A binder for this site faces a mixed chemical problem. The target, a nonstructural protein from an unclassified member of the Microviridae, presents greasy side chains interleaved with charges of both signs and with backbone groups that can take hydrogen bonds. Covering the first means also accommodating the others.

Target sequence: MKHAVFSVRDTCVGSFLLPMFFQNGAAAVRALGDAVNRPDKDNNFHQHPEHYQLYRVGDFDDETGMLESQVPEFLVDCQSLVR

Starting antibody Fv: VH: EVQLQESGPSLVKPSQTLSLTCSVTGDSIADSVQSWIRKFPGNKLEYMGYINLVGSANYHPSLKSRISITRDTSKNQYYLQLNSVTTEDTATYYCASKNFRVWGAGTTVTVSS VL: DIVLTQSPATLSVTPGDSVSLSCRASQSVYSDQHWYQQKSHESPRLLIKYASTRFSGIPSRFSGSGSGTDFTLSINSVETEDFGMYFCQQLYKLPFTFGGGTKLEIK

In silico complex, binder last:
Amino acid sequence: MKHAVFSVRDTCVGSFLLPMFFQNGAAAVRALGDAVNRPDKDNNFHQHPEHYQLYRVGDFDDETGMLESQVPEFLVDCQSLVR
Amino acid sequence: EVQLQESGPSLVKPSQTLSLTCSVTGDSIADSVQSWIRKFPGNKLEYMGYINLVGSANYHPSLKSRISITRDTSKNQYYLQLNSVTTEDTATYYCASKNFRVWGAGTTVTVSS
Amino acid sequence: DIVLTQSPATLSVTPGDSVSLSCRASQSVYSDQHWYQQKSHESPRLLIKYASTRFSGIPSRFSGSGSGTDFTLSINSVETEDFGMYFCQQLYKLPFTFGGGTKLEIK
Repeated sequence: MKHAVFSVRDTCVGSFLLPMFFQNGAAAVRALGDAVNRPDKDNNFHQHPEHYQLYRVGDFDDETGMLESQVPEFLVDCQSLVR
Repeated sequence: EVQLQESGPSLVKPSQTLSLTCSVTGDSIADSVQSWIRKFPGNKLEYMGYINLVGSANYHPSLKSRISITRDTSKNQYYLQLNSVTTEDTATYYCASKNFRVWGAGTTVTVSS
Repeated sequence: DIVLTQSPATLSVTPGDSVSLSCRASQSVYSDQHWYQQKSHESPRLLIKYASTRFSGIPSRFSGSGSGTDFTLSINSVETEDFGMYFCQQLYKLPFTFGGGTKLEIK
């Protein structure tokens, strides 16, 4: 089966953080929203949500072990997830 | 297969509110970012804003005080409201989906008394 | 706002010529730059996404290159259907912005 692969881009440096796996975009957005709203001083998503953007970047097939990349697809900015 | 179609008035008087609808078929608007863009006379394109997968909107800062983007996922439609229009808002308005990969045909709106 | 400057503003060519269109960003957008074509009375059509990836159904005569601040759209052997407006766009930083366009017209 294929697992969707997501990554958060840090727009201050233009790089993508380590990838994450979720069932779909809605699940990824929900998890990222929880992270954005966790009020820790060491939590950059909470401290600087305007710097982070969520993208879908590929799929992982757990039967073949193949990671299939795609051109990154923007889904949401973290500032929009602040509650 | 995804198709977008703009609808609304072609003429709006200054100081009134411009209201447009984007109707989407072939995909759910809940699954991607939905955007509004306009093209001014003279071929200048301006991103206006988007509404994301959770229904939160982001707006161009120059429009933030008078723009609203909303959606109705049950109708698979999203909407633009632009308040207090002037003749400088005369443009062709486009809706777009899937990170600007799919565009509607556009609707021309003239702001004139 | 990130300003995208396209040059030339107008490019007059004969079918069969090869051309290059320039887009320069006021700050790095890395590879988050995209090219669109718009013909008269039509909506914009995505040609190249992420600086160099042709969108589905786009002829191989179109190619994009560059990263950072300097981007080029190349059209190898222009065809009569290629005349129209070409816009670059950045999707790196809000607000997303477009360039002023290059008009490709028949000589």

All structures and binding effects here are predicted by computer, with none measured in a laboratory. Numbering runs sequentially along each chain. Antibody residues are labelled heavy-chain or light-chain; all others belong to the target. The starting design is the current lead at the outset, and the model cannot place it reliably on the target.

## Candidate 1

Heavy-chain N99->A trims a CDR-H3 residue whose contacts are undefined. Relative to the current lead, the swap is predicted to give an equivalent binder, and it is not kept. The alanine only grazes target E73 and F74.

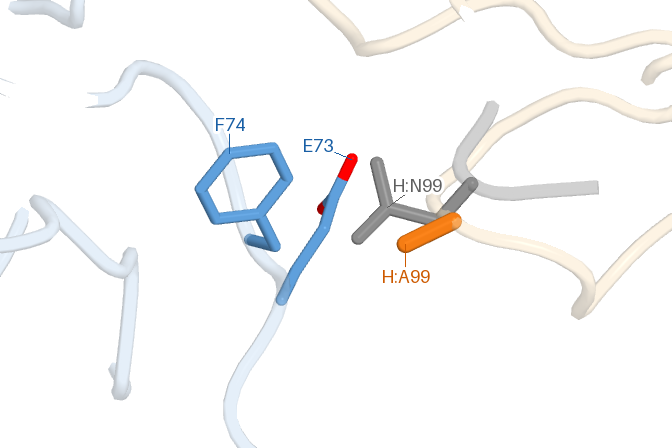
Heavy-chain N99->A beside target E73 and F74, with the old side chain gray, the new one orange and target residues blue. These views use one predicted model apiece and draw its polar contacts as dashes; a bond that most other predictions lack is treated as absent in the text.

## Candidate 2

Heavy-chain Y50->Q replaces a CDR-H2 ring, also without known partners, with an amide. The computed consequence for complex formation is negligible, so the tyrosine stays. The placement remains uncertain.

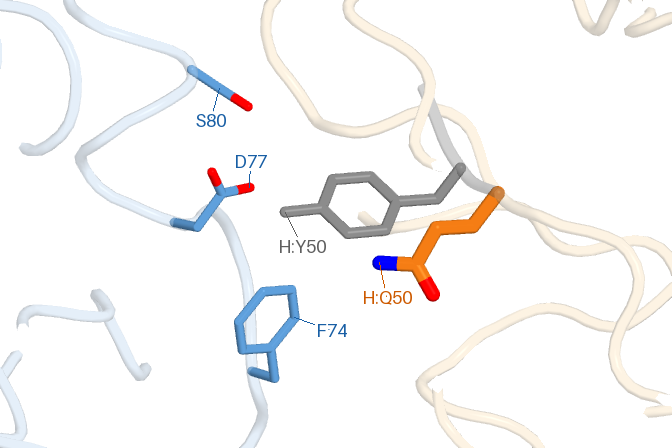
Heavy-chain Y50->Q with target F74, D77 and S80.

## Candidate 3

Heavy-chain L53->E puts a charge at a greasy CDR-H2 position with no established contacts. The prediction is a regression, and the swap is dropped. With no dependable placement, contacts cannot explain the loss.

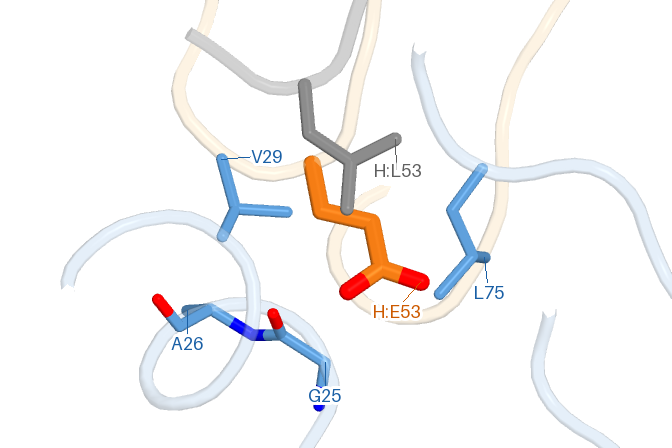
Heavy-chain L53->E with target G25, A26, V29 and L75.

## Candidate 4

Heavy-chain Y50->K returns to the unplaced tyrosine with a positive charge. The variant shows poorer predicted binding and is discarded. Since glutamine is tolerated, charge may be the trouble, but no reliable structure confirms this.

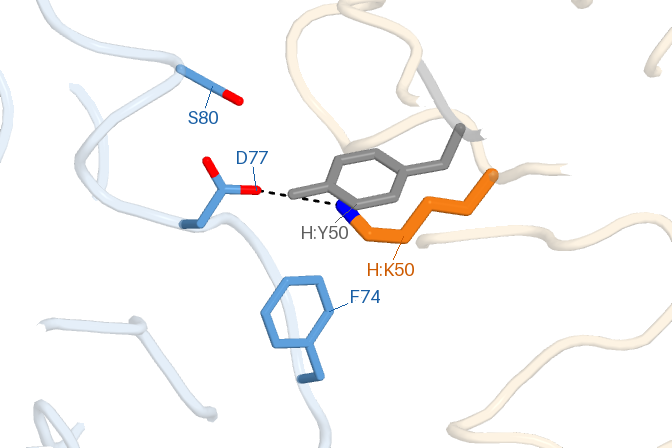
Heavy-chain Y50->K with target F74, D77 and S80.

## Candidate 5

Light-chain D32->R + Y92->N alters CDR-L1 and CDR-L3, where neither old residue has defined contacts. The complex is likely tighter in the model, and this becomes the current lead.

Light-chain N92 hydrogen-bonds to target R9 and the T11 backbone, while its own backbone bonds to Q53. Light-chain R32 lies against R9 and Y55 and bonds to the latter, at the price of bringing like charges together. These directional bonds plausibly fix the orientation, though neither swap can be credited alone.

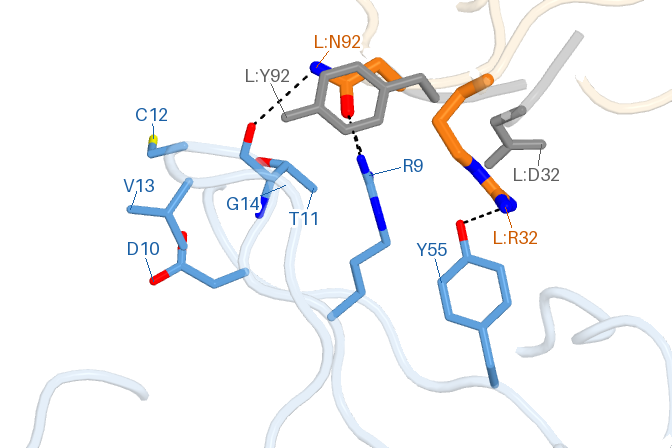
Light-chain D32->R + Y92->N with target R9, the D10 to G14 stretch and Y55.

## Candidate 6

Light-chain Y30->F removes the hydroxyl from a ring that rests on target V13 and G14 and hydrogen-bonds to the C12 backbone. The variant is predicted to be a better binder and is carried forward.

The phenylalanine gives up that bond and covers C12 as well as V13 and G14. A buried hydroxyl must repay the cost of leaving water, and here plain nonpolar contact appears the better bargain.

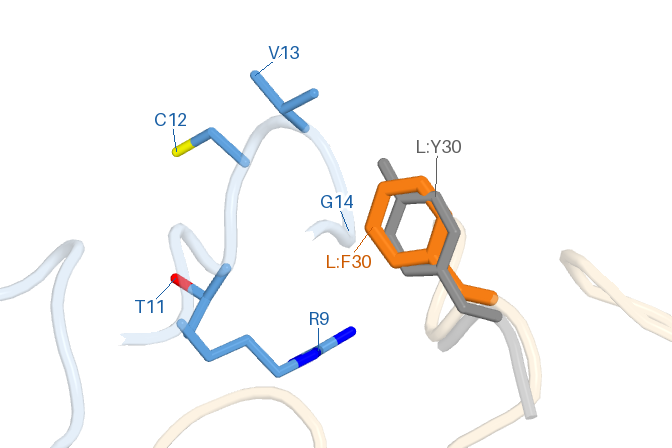
Light-chain Y30->F with target R9, T11, C12, V13 and G14.

## Candidate 7

The swaps are heavy-chain V54->L + heavy-chain K98->G + light-chain F96->W. The valine contacts target V29, the lysine brushes E73, and the phenylalanine meets F74. Together they make a better predicted binder, the new current lead.

The leucine spans A26, V29 and R30 on a target helix, the tryptophan keeps F74, and the glycine has no steady partner. Heavy-chain Y50 and N58 gain V76 and S80 respectively, while heavy-chain N52 loses V76 and heavy-chain N99 loses F74. Larger nonpolar side chains may fill the interface better, but their shares are unresolved.

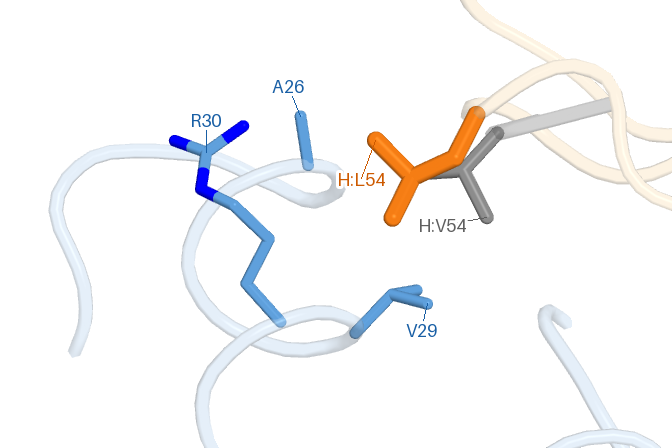
Heavy-chain V54->L with target A26, V29 and R30.

## Candidate 8

Heavy-chain V33->P + light-chain R32->S changes a valine lying on target F74 and L75 and the arginine that contacts Y55 and crowds R9. The computed consequence is a gain, and both swaps are kept.

Proline holds the same contacts, while serine hydrogen-bonds to R9, plausibly relieving repulsion. Heavy-chain R101 gains a salt bridge to E73, heavy-chain N99 bonds to the F74 backbone again, and heavy-chain N52 recovers V76. Heavy-chain Y50, L53 and L54 lose V76, L75 and A26 respectively, so the gain may have several sources.

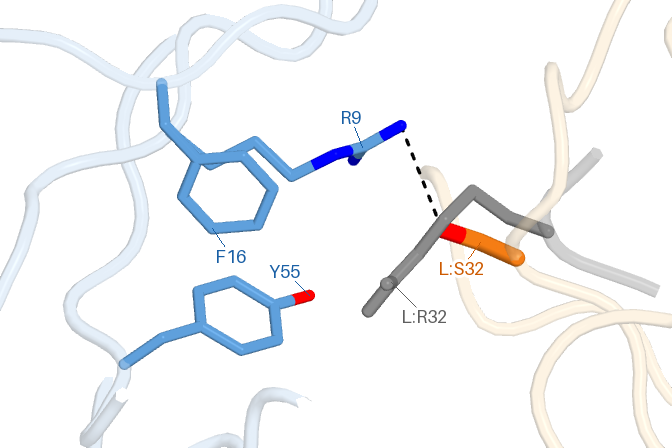
Light-chain R32->S with target R9, F16 and Y55.

## Candidate 9

In heavy-chain N52->H + light-chain S31->N + light-chain L94->M, the old asparagine touches target V76, the serine has no steady partner, and the leucine touches D77. The prediction is no change from the current lead, which stays.

Histidine adds L81, methionine keeps D77, and the new asparagine remains unengaged. Heavy-chain L53 regains L75 and heavy-chain N58 bonds to D77, so additional contacts need not improve a prediction.

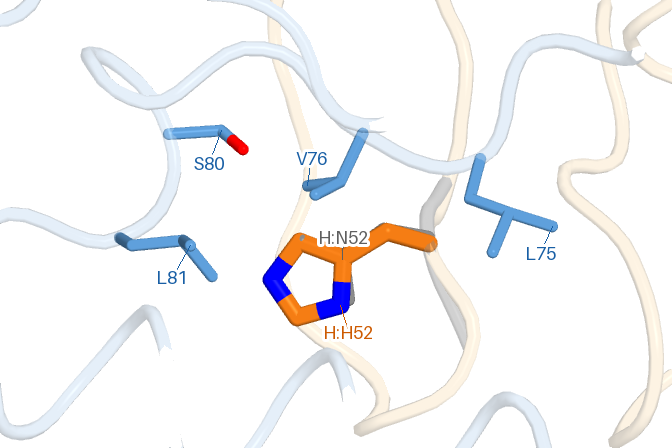
Heavy-chain N52->H with target L75, V76, S80 and L81.

## Candidate 10

Light-chain L94->M now appears alone, replacing the leucine against target D77. The variant shows essentially unchanged predicted binding and is set aside. Methionine makes the same contact, suggesting that either side chain serves. Heavy-chain Y50 and N58 gain hydrogen bonds to S80 and D77 respectively, while heavy-chain N99 loses its bond to the F74 backbone.

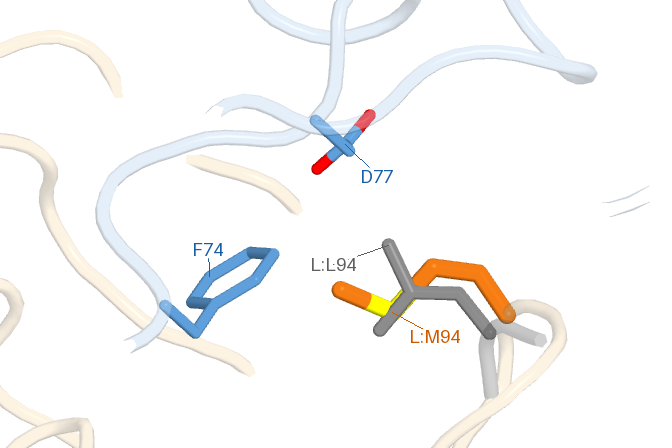
Light-chain L94->M with target F74 and D77.

## Candidate 11

Light-chain V29->E + L91->Y changes residues that only skim the target, the valine at R9 and the leucine at Q53 and Y55. The modelled complex is likely no different in strength, and neither swap is kept.

Tyrosine reaches F74, and heavy-chain L53 picks up L75. Glutamate scarcely meets R9: an opposite charge probably offers little unless positioned to pair.

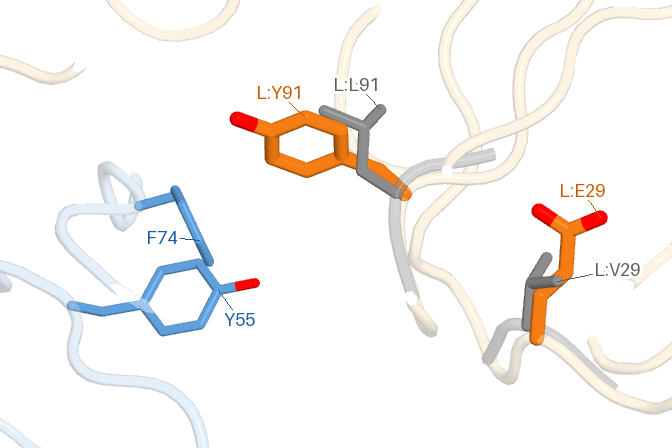
Light-chain V29->E + L91->Y with target Y55 and F74.

## Candidate 12

The swaps are heavy-chain S56->R + heavy-chain N58->S + light-chain K49->R. The serine grazes target S80, the asparagine grazes D77 and S80, and the lysine, a framework residue, rests on V71. The variant is a better predicted binder and becomes the current lead.

Light-chain R49 keeps V71 and adds a salt bridge to E73. Heavy-chain R56 hydrogen-bonds to the V82 backbone, heavy-chain S58 stays marginal, and heavy-chain L53 regains L75. Arginine's reach and broad charged tip may explain the gain, though no swap is isolated.

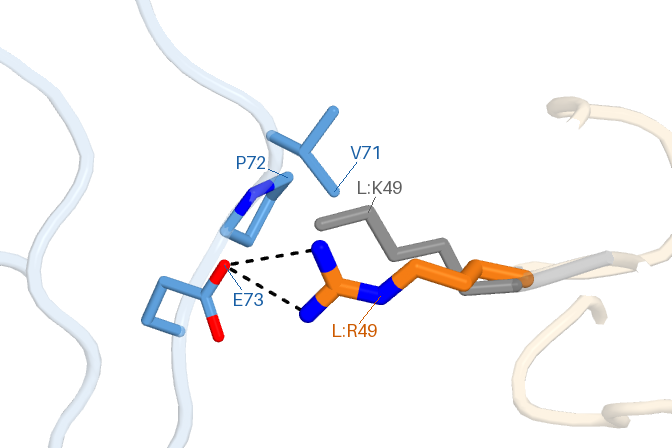
Light-chain K49->R with target V71, P72 and E73.

## Candidate 13

Light-chain N92->S shortens the residue bonded to target R9, Q53 and the T11 backbone. It is expected to give an equivalent binder, and asparagine stays.

Serine bonds to R9 through side chain and backbone and keeps Q53, but loses T11. Light-chain S32 releases R9, while heavy-chain R56 gains a bond to the L81 backbone. Either small polar residue seems able to serve this network.

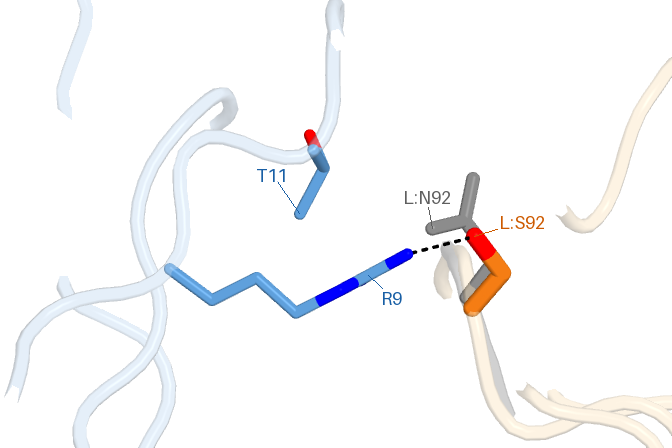
Light-chain N92->S with target R9 and T11.

## Candidate 14

Heavy-chain L53->F + heavy-chain L54->W + light-chain F30->H alters nonpolar contacts with target G25 and L75, with V29 and R30, and with C12 to G14, respectively. The computed consequence is a large loss, and all are rejected.

Heavy-chain F53 has no steady contact, and heavy-chain W54 keeps only V29. Light-chain H30 still touches V13 and G14 and bonds to the backbone of T11, C12 and V13. The bulky rings may fit poorly by the helix, and histidine may pay to shed water; the blame cannot be divided.

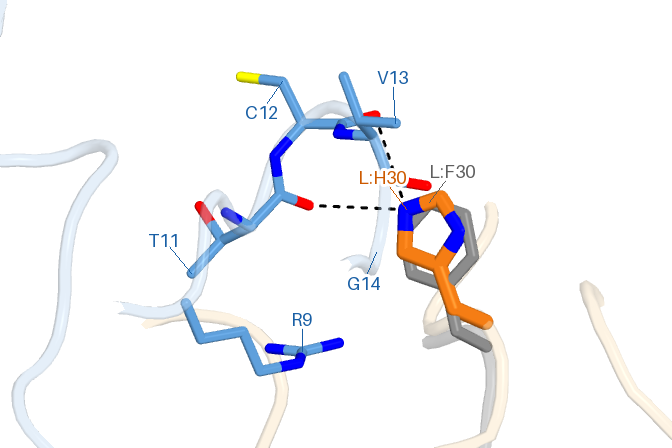
Light-chain F30->H with target R9, T11, C12, V13 and G14.

## Candidate 15

Heavy-chain R56->Q + R101->H removes the arginines that bond to the target V82 backbone and pair with E73. The prediction is no appreciable change, and the arginines stay.

Glutamine merely brushes S80 and L81, while histidine hydrogen-bonds to E73. Neither charge seems essential, perhaps because light-chain R49 is still available to E73.

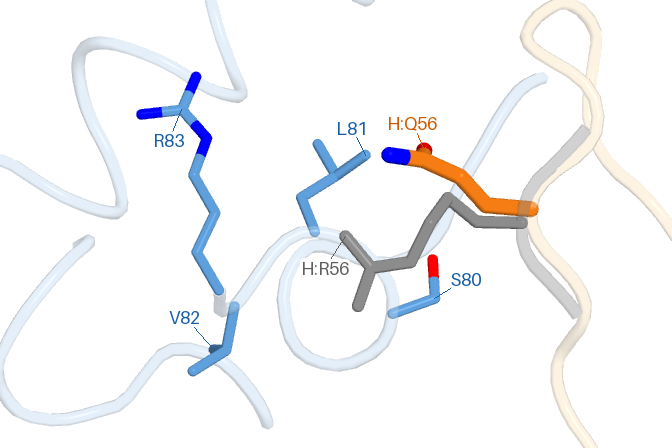
Heavy-chain R56->Q with target S80, L81, V82 and R83.

## Candidate 16

Heavy-chain S58->A + heavy-chain G98->N + light-chain T53->H changes residues in glancing contact with target D77 and S80, with E73, and with V71, respectively. The variant shows about the same predicted binding and is not kept. Histidine settles against V71 while the others remain peripheral, which probably explains the tolerance.

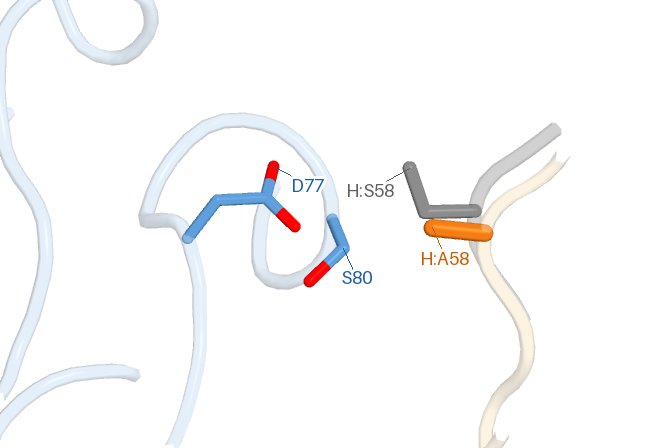
Heavy-chain S58->A with target D77 and S80.

## Candidate 17

The swaps are heavy-chain Y50->R + heavy-chain S58->Y + light-chain Y50->M. The heavy-chain tyrosine lies on target F74 and bonds to the side chain and backbone of D77, and the serine skims D77 and S80. The light-chain tyrosine covers V71 and P72 and bonds to the P72 backbone. The modelled complex is likely looser, so the current lead stands.

Arginine keeps F74 and forms a salt bridge with D77 but loses the backbone bond. Methionine retains only V71, and the new tyrosine hardly reaches S80. Light-chain T53 gains V71 while light-chain K93 loses T11. A salt bridge apparently does not make up for removing tyrosines that combine surface contact with backbone bonding, though the swaps are not separated.

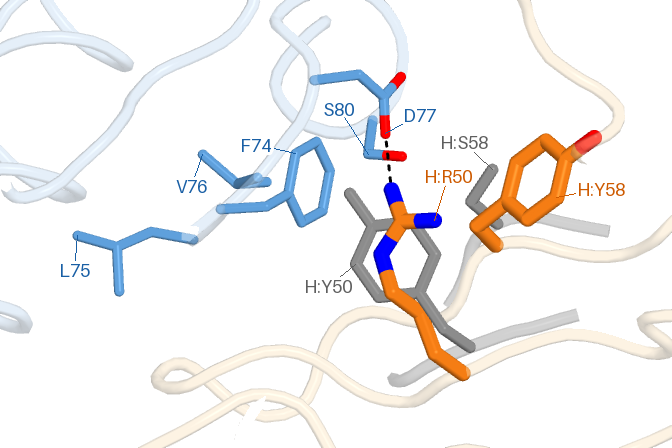
Heavy-chain Y50->R + S58->Y with target F74, L75, V76, D77 and S80.

## What the target asks for

The best design is candidate 12, which also carries the swaps of candidates 5 to 8. It has a confidently modelled interface and is predicted to bind far better than the start.

Final sequence: VH: EVQLQESGPSLVKPSQTLSLTCSVTGDSIADSPQSWIRKFPGNKLEYMGYINLLGRASYHPSLKSRISITRDTSKNQYYLQLNSVTTEDTATYYCASGNFRVWGAGTTVTVSS VL: DIVLTQSPATLSVTPGDSVSLSCRASQSVFSSQHWYQQKSHESPRLLIRYASTRFSGIPSRFSGSGSGTDFTLSINSVETEDFGMYFCQQLNKLPWTFGGGTKLEIK

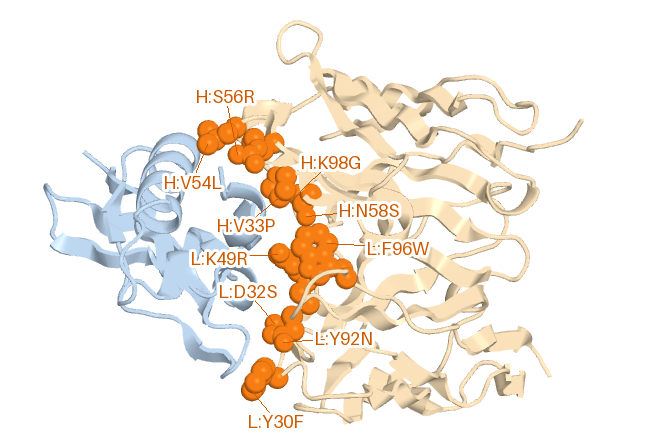
The final complex, with the target pale blue, the binder pale orange and side chains that differ from the start as orange spheres.

The predictions favor nonpolar and aromatic cover along the target stretch from V71 to D77. F74 is the hub, met by heavy-chain P33, Y50 and N99 and light-chain W96. Tyrosine suits position 50 of both chains, where a ring can make contact while its hydroxyl is available for hydrogen bonding. At the flanks, the models favor leucine at heavy-chain 53 and 54 against the helix, and phenylalanine at light-chain 30 over C12 to G14, the only gain traced to a single swap.

Target R9 appears best served by small neutral hydrogen-bonding residues at light-chain 32 and 92. E73 pairs with light-chain R49 and heavy-chain R101, although the latter seems replaceable. Heavy-chain 56, 58 and 98 and light-chain 94 tolerate some variation.

The predictions argue against a positive charge at heavy-chain 50 and glutamate at heavy-chain 53. More tentatively, since these swaps come in groups, they disfavor arginine beside R9, bulky rings at heavy-chain 53 and 54, and histidine at light-chain 30.